The target was the Ner winged helix-turn-helix DNA-binding domain-containing protein from a BD1-7 clade bacterium.

Target sequence: MSKLETTHSPAEDWHPEDIKAEIRKRCGSVAALAQANGYEKPRTFLNVLRMKYPKVEAIIADAIGVPAAEIWPSRYQDPIKIRPLNHRSVA

Starting antibody Fv, with VH and VL each numbered sequentially: VH: EVQLVESGGVLVKPGGSLKLSCAASGFTFSNYGMSWVRQTPEKRLEWVATILGYRGLKYYTDDVKGRFTVSRDNARNNLFLQMSHLRSEDTGIYYCSRIDAEIGIDFWGRGTTLTVSS VL: DIQMTQSPTSLSVSVGETVTITCRISENINNDLAWYQQKEGKSPQLLVYAASNLADGVPSRFSGSGSGTQYSLKINSLQSEDFGNYYCQHGYDISSTFGGGTKVEIK

This is the structural model for those sequences.
């Protein structure tokens, strides 16, 4: 083995241009994907390339066909799971 | 005129299985993520599962993972929830709901009642 | 994980009163919060989305406000048809988490 690498580097996130290219290949444009999901303008979908927004990440991942944790490893390093409200009601 | 009509809710014994259906009309079904949300006898609303519109990525609340499967038939505008190993805690009204990414759940069905009891 | 606390759990009020329901969330949800009304025997219906936008057909006596981690639904001059249950819900992640609900009933 010439080397063994850990995968926790932020540099392992897909490049924003690669994400946009995959969206264009499957949906025609980032704007088309946004409009199909009720966003008149693509701003929220473009902003997710710089800012965490798990719902929009899930929509993009679904459109591309790649898990969000694979596209943005740096955003999914925390083992804390998304939990439904019925698990979180601690009065 | 969006319509969501659930069916299939009945009385089932613990450990049983059941498939719920939701017929959708009045919109382009394949463009929308869809969810199942249940309401407990105590009137709490609990998200159960979501299936997205493009490739059908599926998400589940923790306590139903491995027991429930959400699916969709985009050609027939149907959403499904296949349930197995049912427990008394699964008792409730099951709503089919449409997800608009900007709004959230913008339409709810009428609900179908599942009772899990001996 | 995102936690939501809705308060109060119930209100006993008269027609004409002003009602405020609060939803607190454990982290910033980018105003991705909705309010739902459920009348007895009916399914929930959308009142407010994106914190402050009224859904179509909702009377102007309803308003939503807030940002960050705290949001409110206000009903000015409550009408007899407004009694029922109210729920907040965030859409920041895919889980569609709901508040515990507020029952608004006649005094």

All structures and binding effects described here were predicted by computation, and none was measured in the laboratory.

## Design 1: VL D32F

VL D32F, in CDR-L1, was predicted to bind much worse than the starting Fv, which served as the first template. VL Asp32 had formed a salt bridge with target Lys55 and had both contacted and hydrogen-bonded to target Tyr53. Phenylalanine can make neither polar interaction, which probably explains why no reliable complex was obtained.

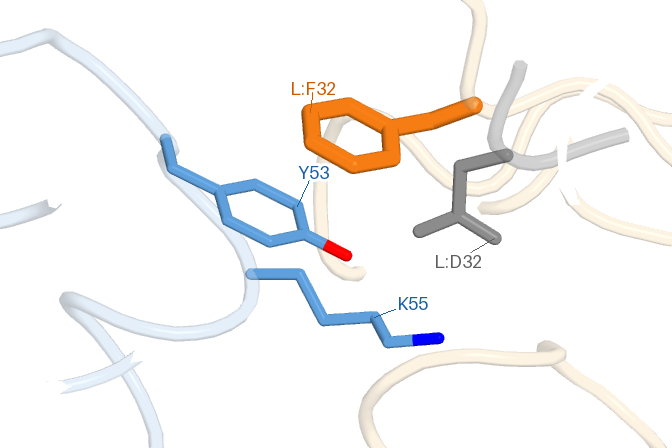
VL D32F is shown beside target Tyr53 and Lys55, with the old side chain in gray, the new one in orange and target residues in blue. Each close-up shows one of several predicted models, with close polar atoms joined by dashes; the text goes by what most predictions agree on, which may be fewer bonds.

## Design 2: VH G53S

The CDR-H2 change VH G53S was predicted to impair binding severely. VH Gly53 had only grazed target Asp62, and the serine variant could not be placed on the target with confidence. So marginal an original contact did not explain the loss.

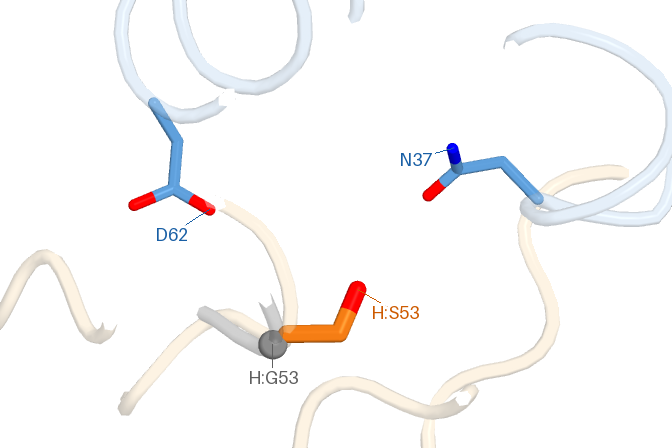
VH G53S is overlaid on the template's pose, near target Asn37 and Asp62.

## Design 3: VH L57F

VH L57F, also in CDR-H2, gave a better predicted binder. VH Leu57 had rested against target Ala61 and Asp62, with a backbone hydrogen bond to the latter. Phenylalanine kept these contacts and reached Gly65 and Val66 in the adjoining target loop, although VH Arg55 lost contact with target Ile64. The broad ring probably covered more of this largely nonpolar patch. This design became the template.

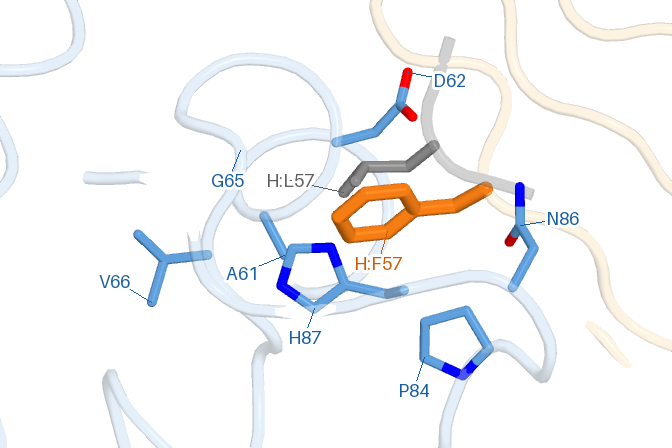
VH L57F is shown with target Ala61, Asp62, Gly65 and Val66 among the surrounding residues.

## Design 4: VH F57I

With VH F57I, the Fv was a far poorer predicted binder. Isoleucine retained the backbone hydrogen bond and packing at target Asp62 but lost Ala61, Gly65 and Val66, and the binding pose shifted. Hydrophobicity alone was apparently insufficient, since the shorter, β-branched side chain did not span the same surface. VH Phe57 was retained.

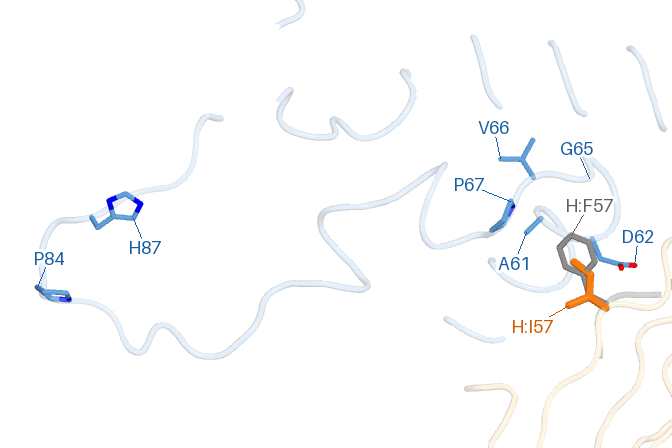
VH F57I is shown near target Ala61, Asp62, Gly65, Val66 and Pro67.

## Design 5: VH A101D

VH A101D, in CDR-H3, was predicted to impair binding greatly. VH Ala101 had nestled against target Asn37 and Tyr39, while its backbone hydrogen-bonded to the Asn37 backbone and to Tyr39 and Lys55. The variant had no well-defined binding mode. A larger, charged side chain may have been hard to accommodate in so close a fit, even with target Lys55 nearby.

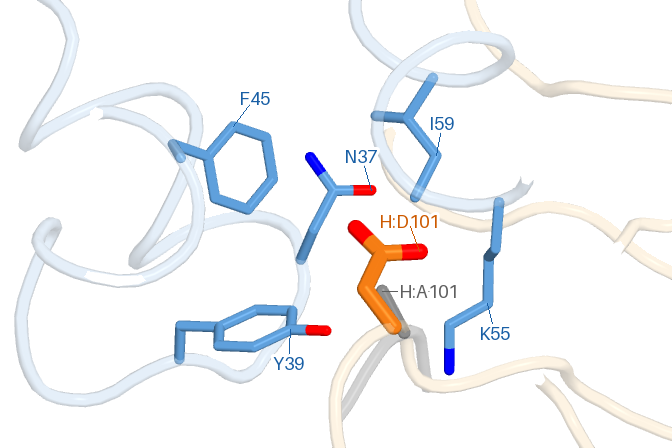
VH A101D is shown among target Asn37, Tyr39, Phe45, Lys55 and Ile59.

## Design 6: VH R55E

The charge reversal VH R55E, in CDR-H2, produced a much poorer predicted binder. VH Arg55 had lain near the like-charged target Arg26, touching target Asp62 and Gly65 and hydrogen-bonding to Asp62 through its backbone. Glutamate might have complemented Arg26, but it also brought a negative charge toward Asp62. That repulsion could explain why the position of the Fv became uncertain.

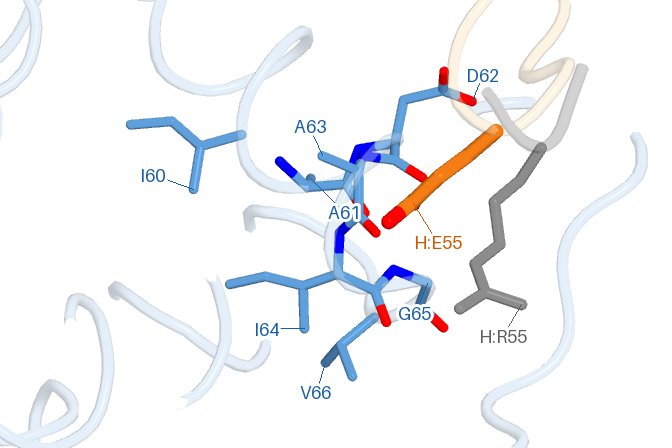
VH R55E is superimposed on the template's pose, alongside target residues Ile60 to Val66.

## Design 7: VH R55F

VH R55F was predicted to improve binding. Phenylalanine kept the arginine's contacts with target Asp62 and Gly65, removed the positive charge near target Arg26 and added a backbone-to-backbone hydrogen bond with Asp62. Nearby, the VH Gly53 backbone also bonded to Asp62, and VH Phe57 reached target Pro67. A neutral side chain plausibly let the loop settle more closely on the target helix. The change was carried forward.

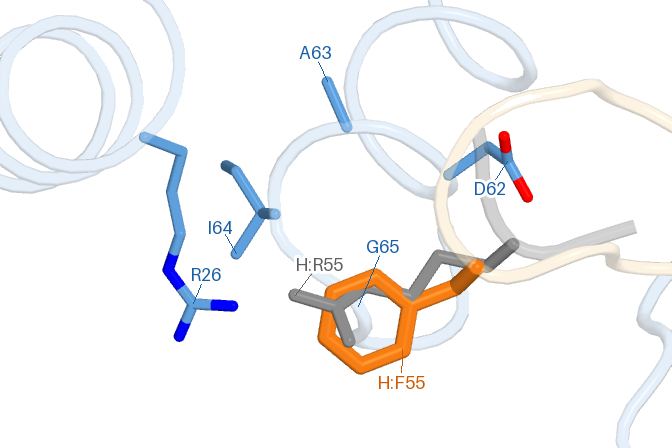
VH R55F is shown with target Arg26, Asp62, Ala63, Ile64 and Gly65.

## Design 8: VH L52H

The design carrying VH L52H was predicted to bind far worse than the template. Leucine at this CDR-H2 position had lain against Ala58 and Asp62 on the target helix, whereas histidine yielded no dependable complex. A flat, polar imidazole was probably a poor substitute for an aliphatic group against the methyl of Ala58.

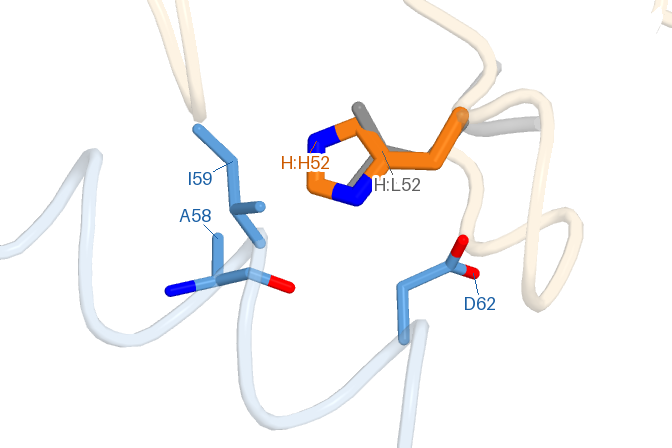
VH L52H is modelled on the template's pose, next to target Ala58, Ile59 and Asp62.

## Design 9: VH G53L

VH G53L made the Fv a better predicted binder. Like the glycine, leucine engaged target Asp62 only through a backbone hydrogen bond. VH Phe55 gained contact with target Ala63, while the VL Gly91 backbone lost its bond to target Lys55 and VL Ile94 lost contact with target Ala58. The benefit may have been indirect, with leucine supporting the shape of CDR-H2 in a way serine had not. This design became the new template.

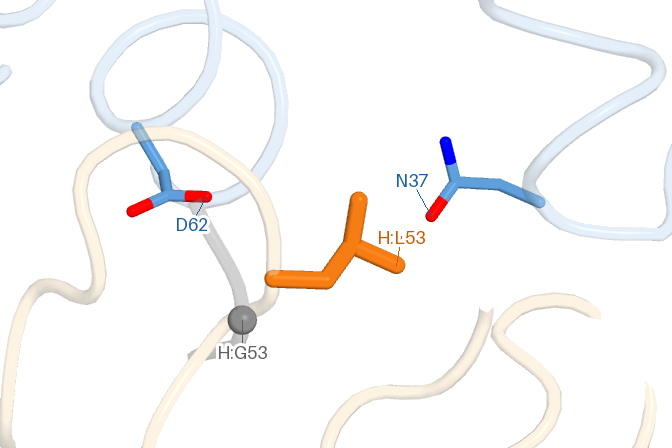
VH G53L is shown near target Asn37 and Asp62.

## Design 10: VH G104D

Predicted binding was essentially unchanged by VH G104D, in CDR-H3. The glycine had made no consistent contact with the target. Aspartate formed a salt bridge with target Lys55, and the VL Gly91 backbone regained its bond to that lysine. Because Lys55 was already paired with VL Asp32, another acid may have added little. The change was not kept.

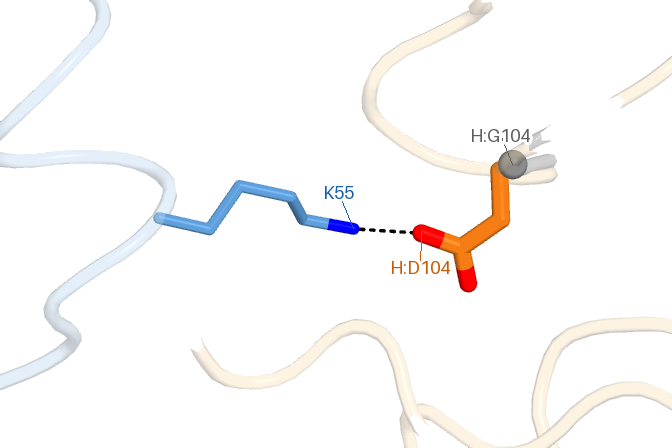
VH G104D is shown with target Lys55.

## Design 11: VL D93Y

The CDR-L3 variant VL D93Y was predicted to bind about as well as the template. Tyrosine lay against target Pro54, as the aspartate had, suggesting that this contact did not require a charge. VL Ile94 gained contacts with target Lys55 and Ala58, and the VL Gly91 backbone bonded to Lys55, without evident benefit. The template kept VL Asp93.

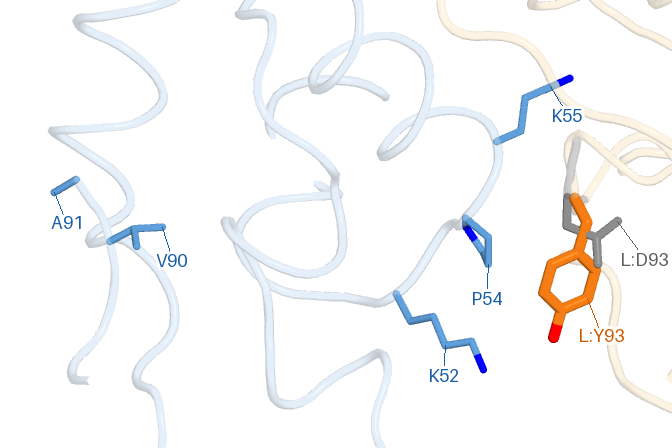
VL D93Y is shown beside target Lys52, Pro54 and Lys55.

## Design 12: VH F55L

VH F55L was neither a better nor a poorer predicted binder. In the template, VH Phe55 had touched target Arg26 and the stretch from Asp62 to Gly65. Leucine retained only a backbone hydrogen bond to Asp62, and VH Phe57 lost contact with target Pro67. That these losses were tolerated suggested that an uncharged, nonpolar side chain mattered more here than the ring's contacts. Phenylalanine was retained.

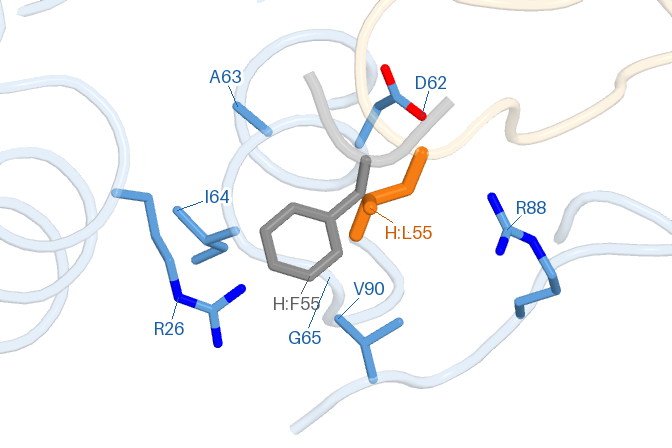
VH F55L is shown with target Arg26 and residues Asp62 to Gly65.

## Design 13: VL D93M

VL D93M was predicted to impair binding markedly. The aspartate's only target contact had been Pro54, yet with methionine no credible binding arrangement emerged. Loss of the charge was an unlikely sole cause, since tyrosine had been tolerated, and the contacts offered no other explanation.

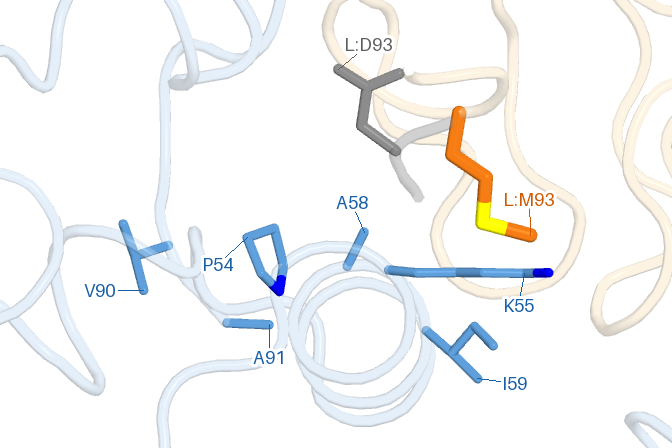
VL D93M is shown near target Pro54, Lys55, Ala58 and Ile59.

## Design 14: VL D93W

VL D93W gave a substantially poorer predicted binder. The complex was again too uncertain to show whether the contact with target Pro54 survived. Both tolerated residues, aspartate and tyrosine, carry a side-chain oxygen that methionine and tryptophan lack. The site may therefore prefer such a polar tip, although no contact demonstrated this.

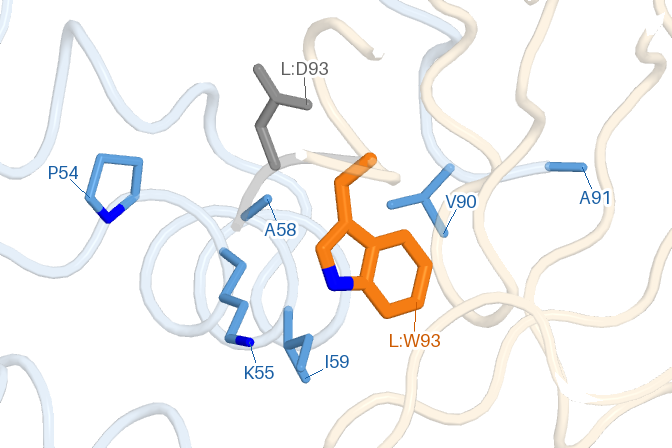
VL D93W is shown with target Pro54, Lys55, Ala58 and Ile59.

## Design 15: VH D100N

The Fv with VH D100N, in CDR-H3, was predicted to bind better. Both aspartate and asparagine merely brushed target Asn37 and Gly38, and the only difference elsewhere was that VH Phe57 lost contact with target Pro67. The contacts thus did not account for the gain. Removing a charge that had no partner on the target may have lowered the cost of shedding water. The change entered the template.

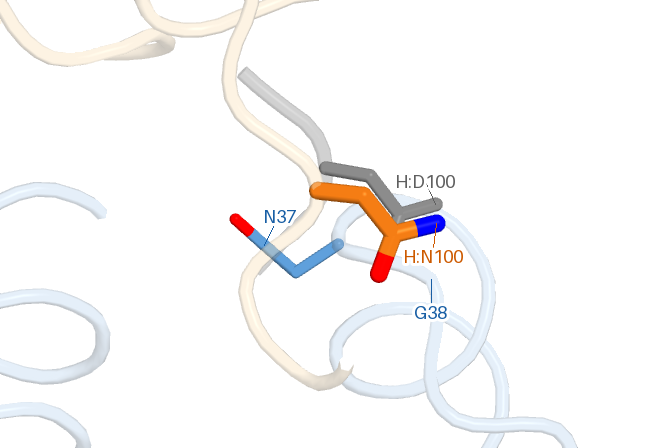
VH D100N is shown next to target Asn37 and Gly38.

## Design 16: VL D32H

VL D32H resulted in a far poorer predicted binder. Histidine preserved the packing and hydrogen bond with target Tyr53 but lost the salt bridge to target Lys55, and VL Tyr92 no longer bonded to the target Lys52 backbone. New contacts from VH Gly56, Phe57 and Lys58 to target Asn86 or His87 did not compensate. Together with the phenylalanine variant, this pointed to the negative charge as the important feature of VL Asp32.

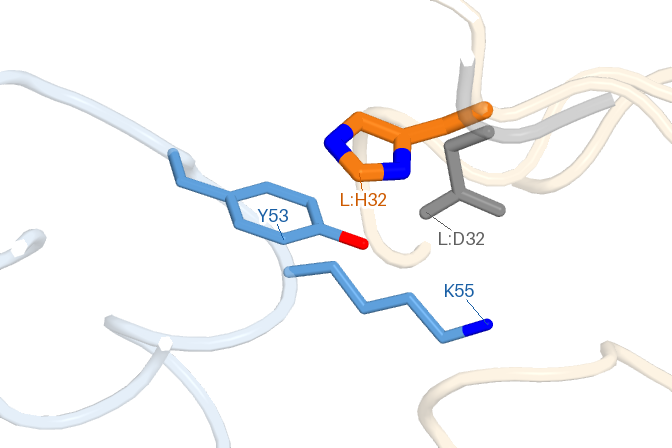
VL D32H is shown beside target Tyr53 and Lys55.

## Design 17: VL G91R

VL G91R, in CDR-L3, was predicted to leave binding much as it was. The glycine had made only glancing contact with target Tyr53 and Lys55. Arginine put a positive charge near Lys55, and VL Tyr92 lost its hydrogen bond to the target Lys52 backbone. The long, flexible side chain may have limited the repulsion, but it offered no advantage and was not adopted.

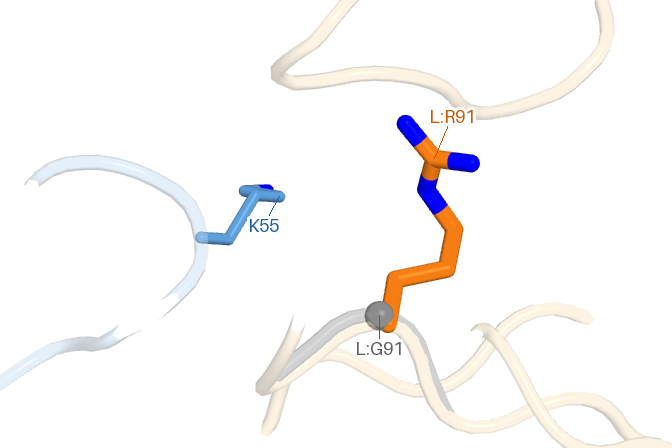
VL G91R is shown near target Lys55.

## Design 18: VH F55E

VH F55E was predicted to bind considerably worse. The phenylalanine had covered target Arg26 and Asp62 to Gly65, with backbone hydrogen bonds to Asp62, whereas the glutamate variant could not be positioned reliably. Since leucine had been tolerated, the acid was a likelier cause than loss of the ring. As in design 6, repulsion from target Asp62 was a plausible explanation.

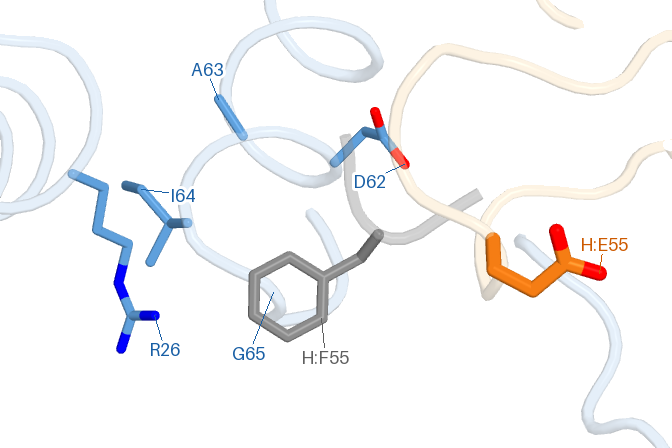
VH F55E is laid over the template's pose, with target Arg26 and residues Asp62 to Gly65.

## Final design and target preferences

The best design overall was design 15, which combined VH G53L/R55F/L57F/D100N with an unchanged VL. It was predicted to bind far better than the starting Fv, and its interface was modelled with confidence.

Final sequence: VH: EVQLVESGGVLVKPGGSLKLSCAASGFTFSNYGMSWVRQTPEKRLEWVATILLYFGFKYYTDDVKGRFTVSRDNARNNLFLQMSHLRSEDTGIYYCSRINAEIGIDFWGRGTTLTVSS VL: DIQMTQSPTSLSVSVGETVTITCRISENINNDLAWYQQKEGKSPQLLVYAASNLADGVPSRFSGSGSGTQYSLKINSLQSEDFGNYYCQHGYDISSTFGGGTKVEIK

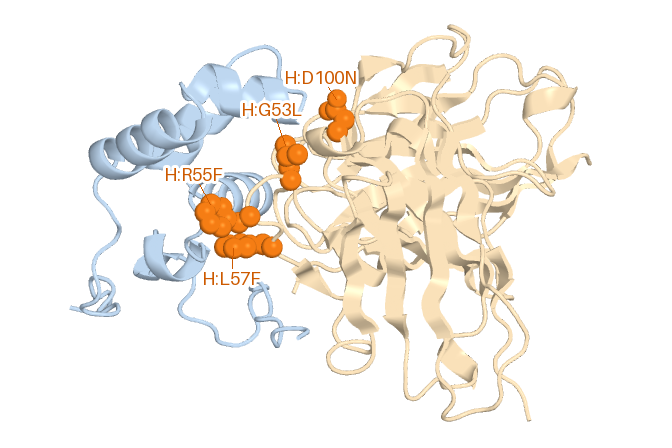
The final complex is shown with the target in pale blue, the Fv in pale orange and the side chains that differ from the start as orange spheres.

The predictions favored an interface built around two target residues, Asp62 and Lys55. Asp62 was held by backbone hydrogen bonds from VH Leu53 through Phe57, with VH Tyr54 also lying against target Cys27, Leu33 and Ala63. Beyond these, VH Phe57, Tyr59 and Tyr60 covered the target loop residues Ile82, Pro84 and Leu85. The preferred CDR-H2 side chains were nonpolar: leucine at VH 52 and 53, phenylalanine or leucine at VH 55, and phenylalanine at VH 57, where the ring reached target Gly65 and Val66.

At target Lys55, the predictions favored an acid at VL 32, supported by backbone hydrogen bonds from VL Tyr92 and VH Ala101. They also favored the small alanine at VH 101 against target Asn37 and Tyr39, neutral asparagine at VH 100, and aspartate or tyrosine at VL 93 beside target Pro54. An added acid at VH 104 or arginine at VL 91 brought no predicted gain. The computed results argued against histidine at VH 52, serine at VH 53, charge at VH 55 (especially glutamate), isoleucine at VH 57, aspartate at VH 101, methionine or tryptophan at VL 93, and loss of the salt bridge from VL Asp32.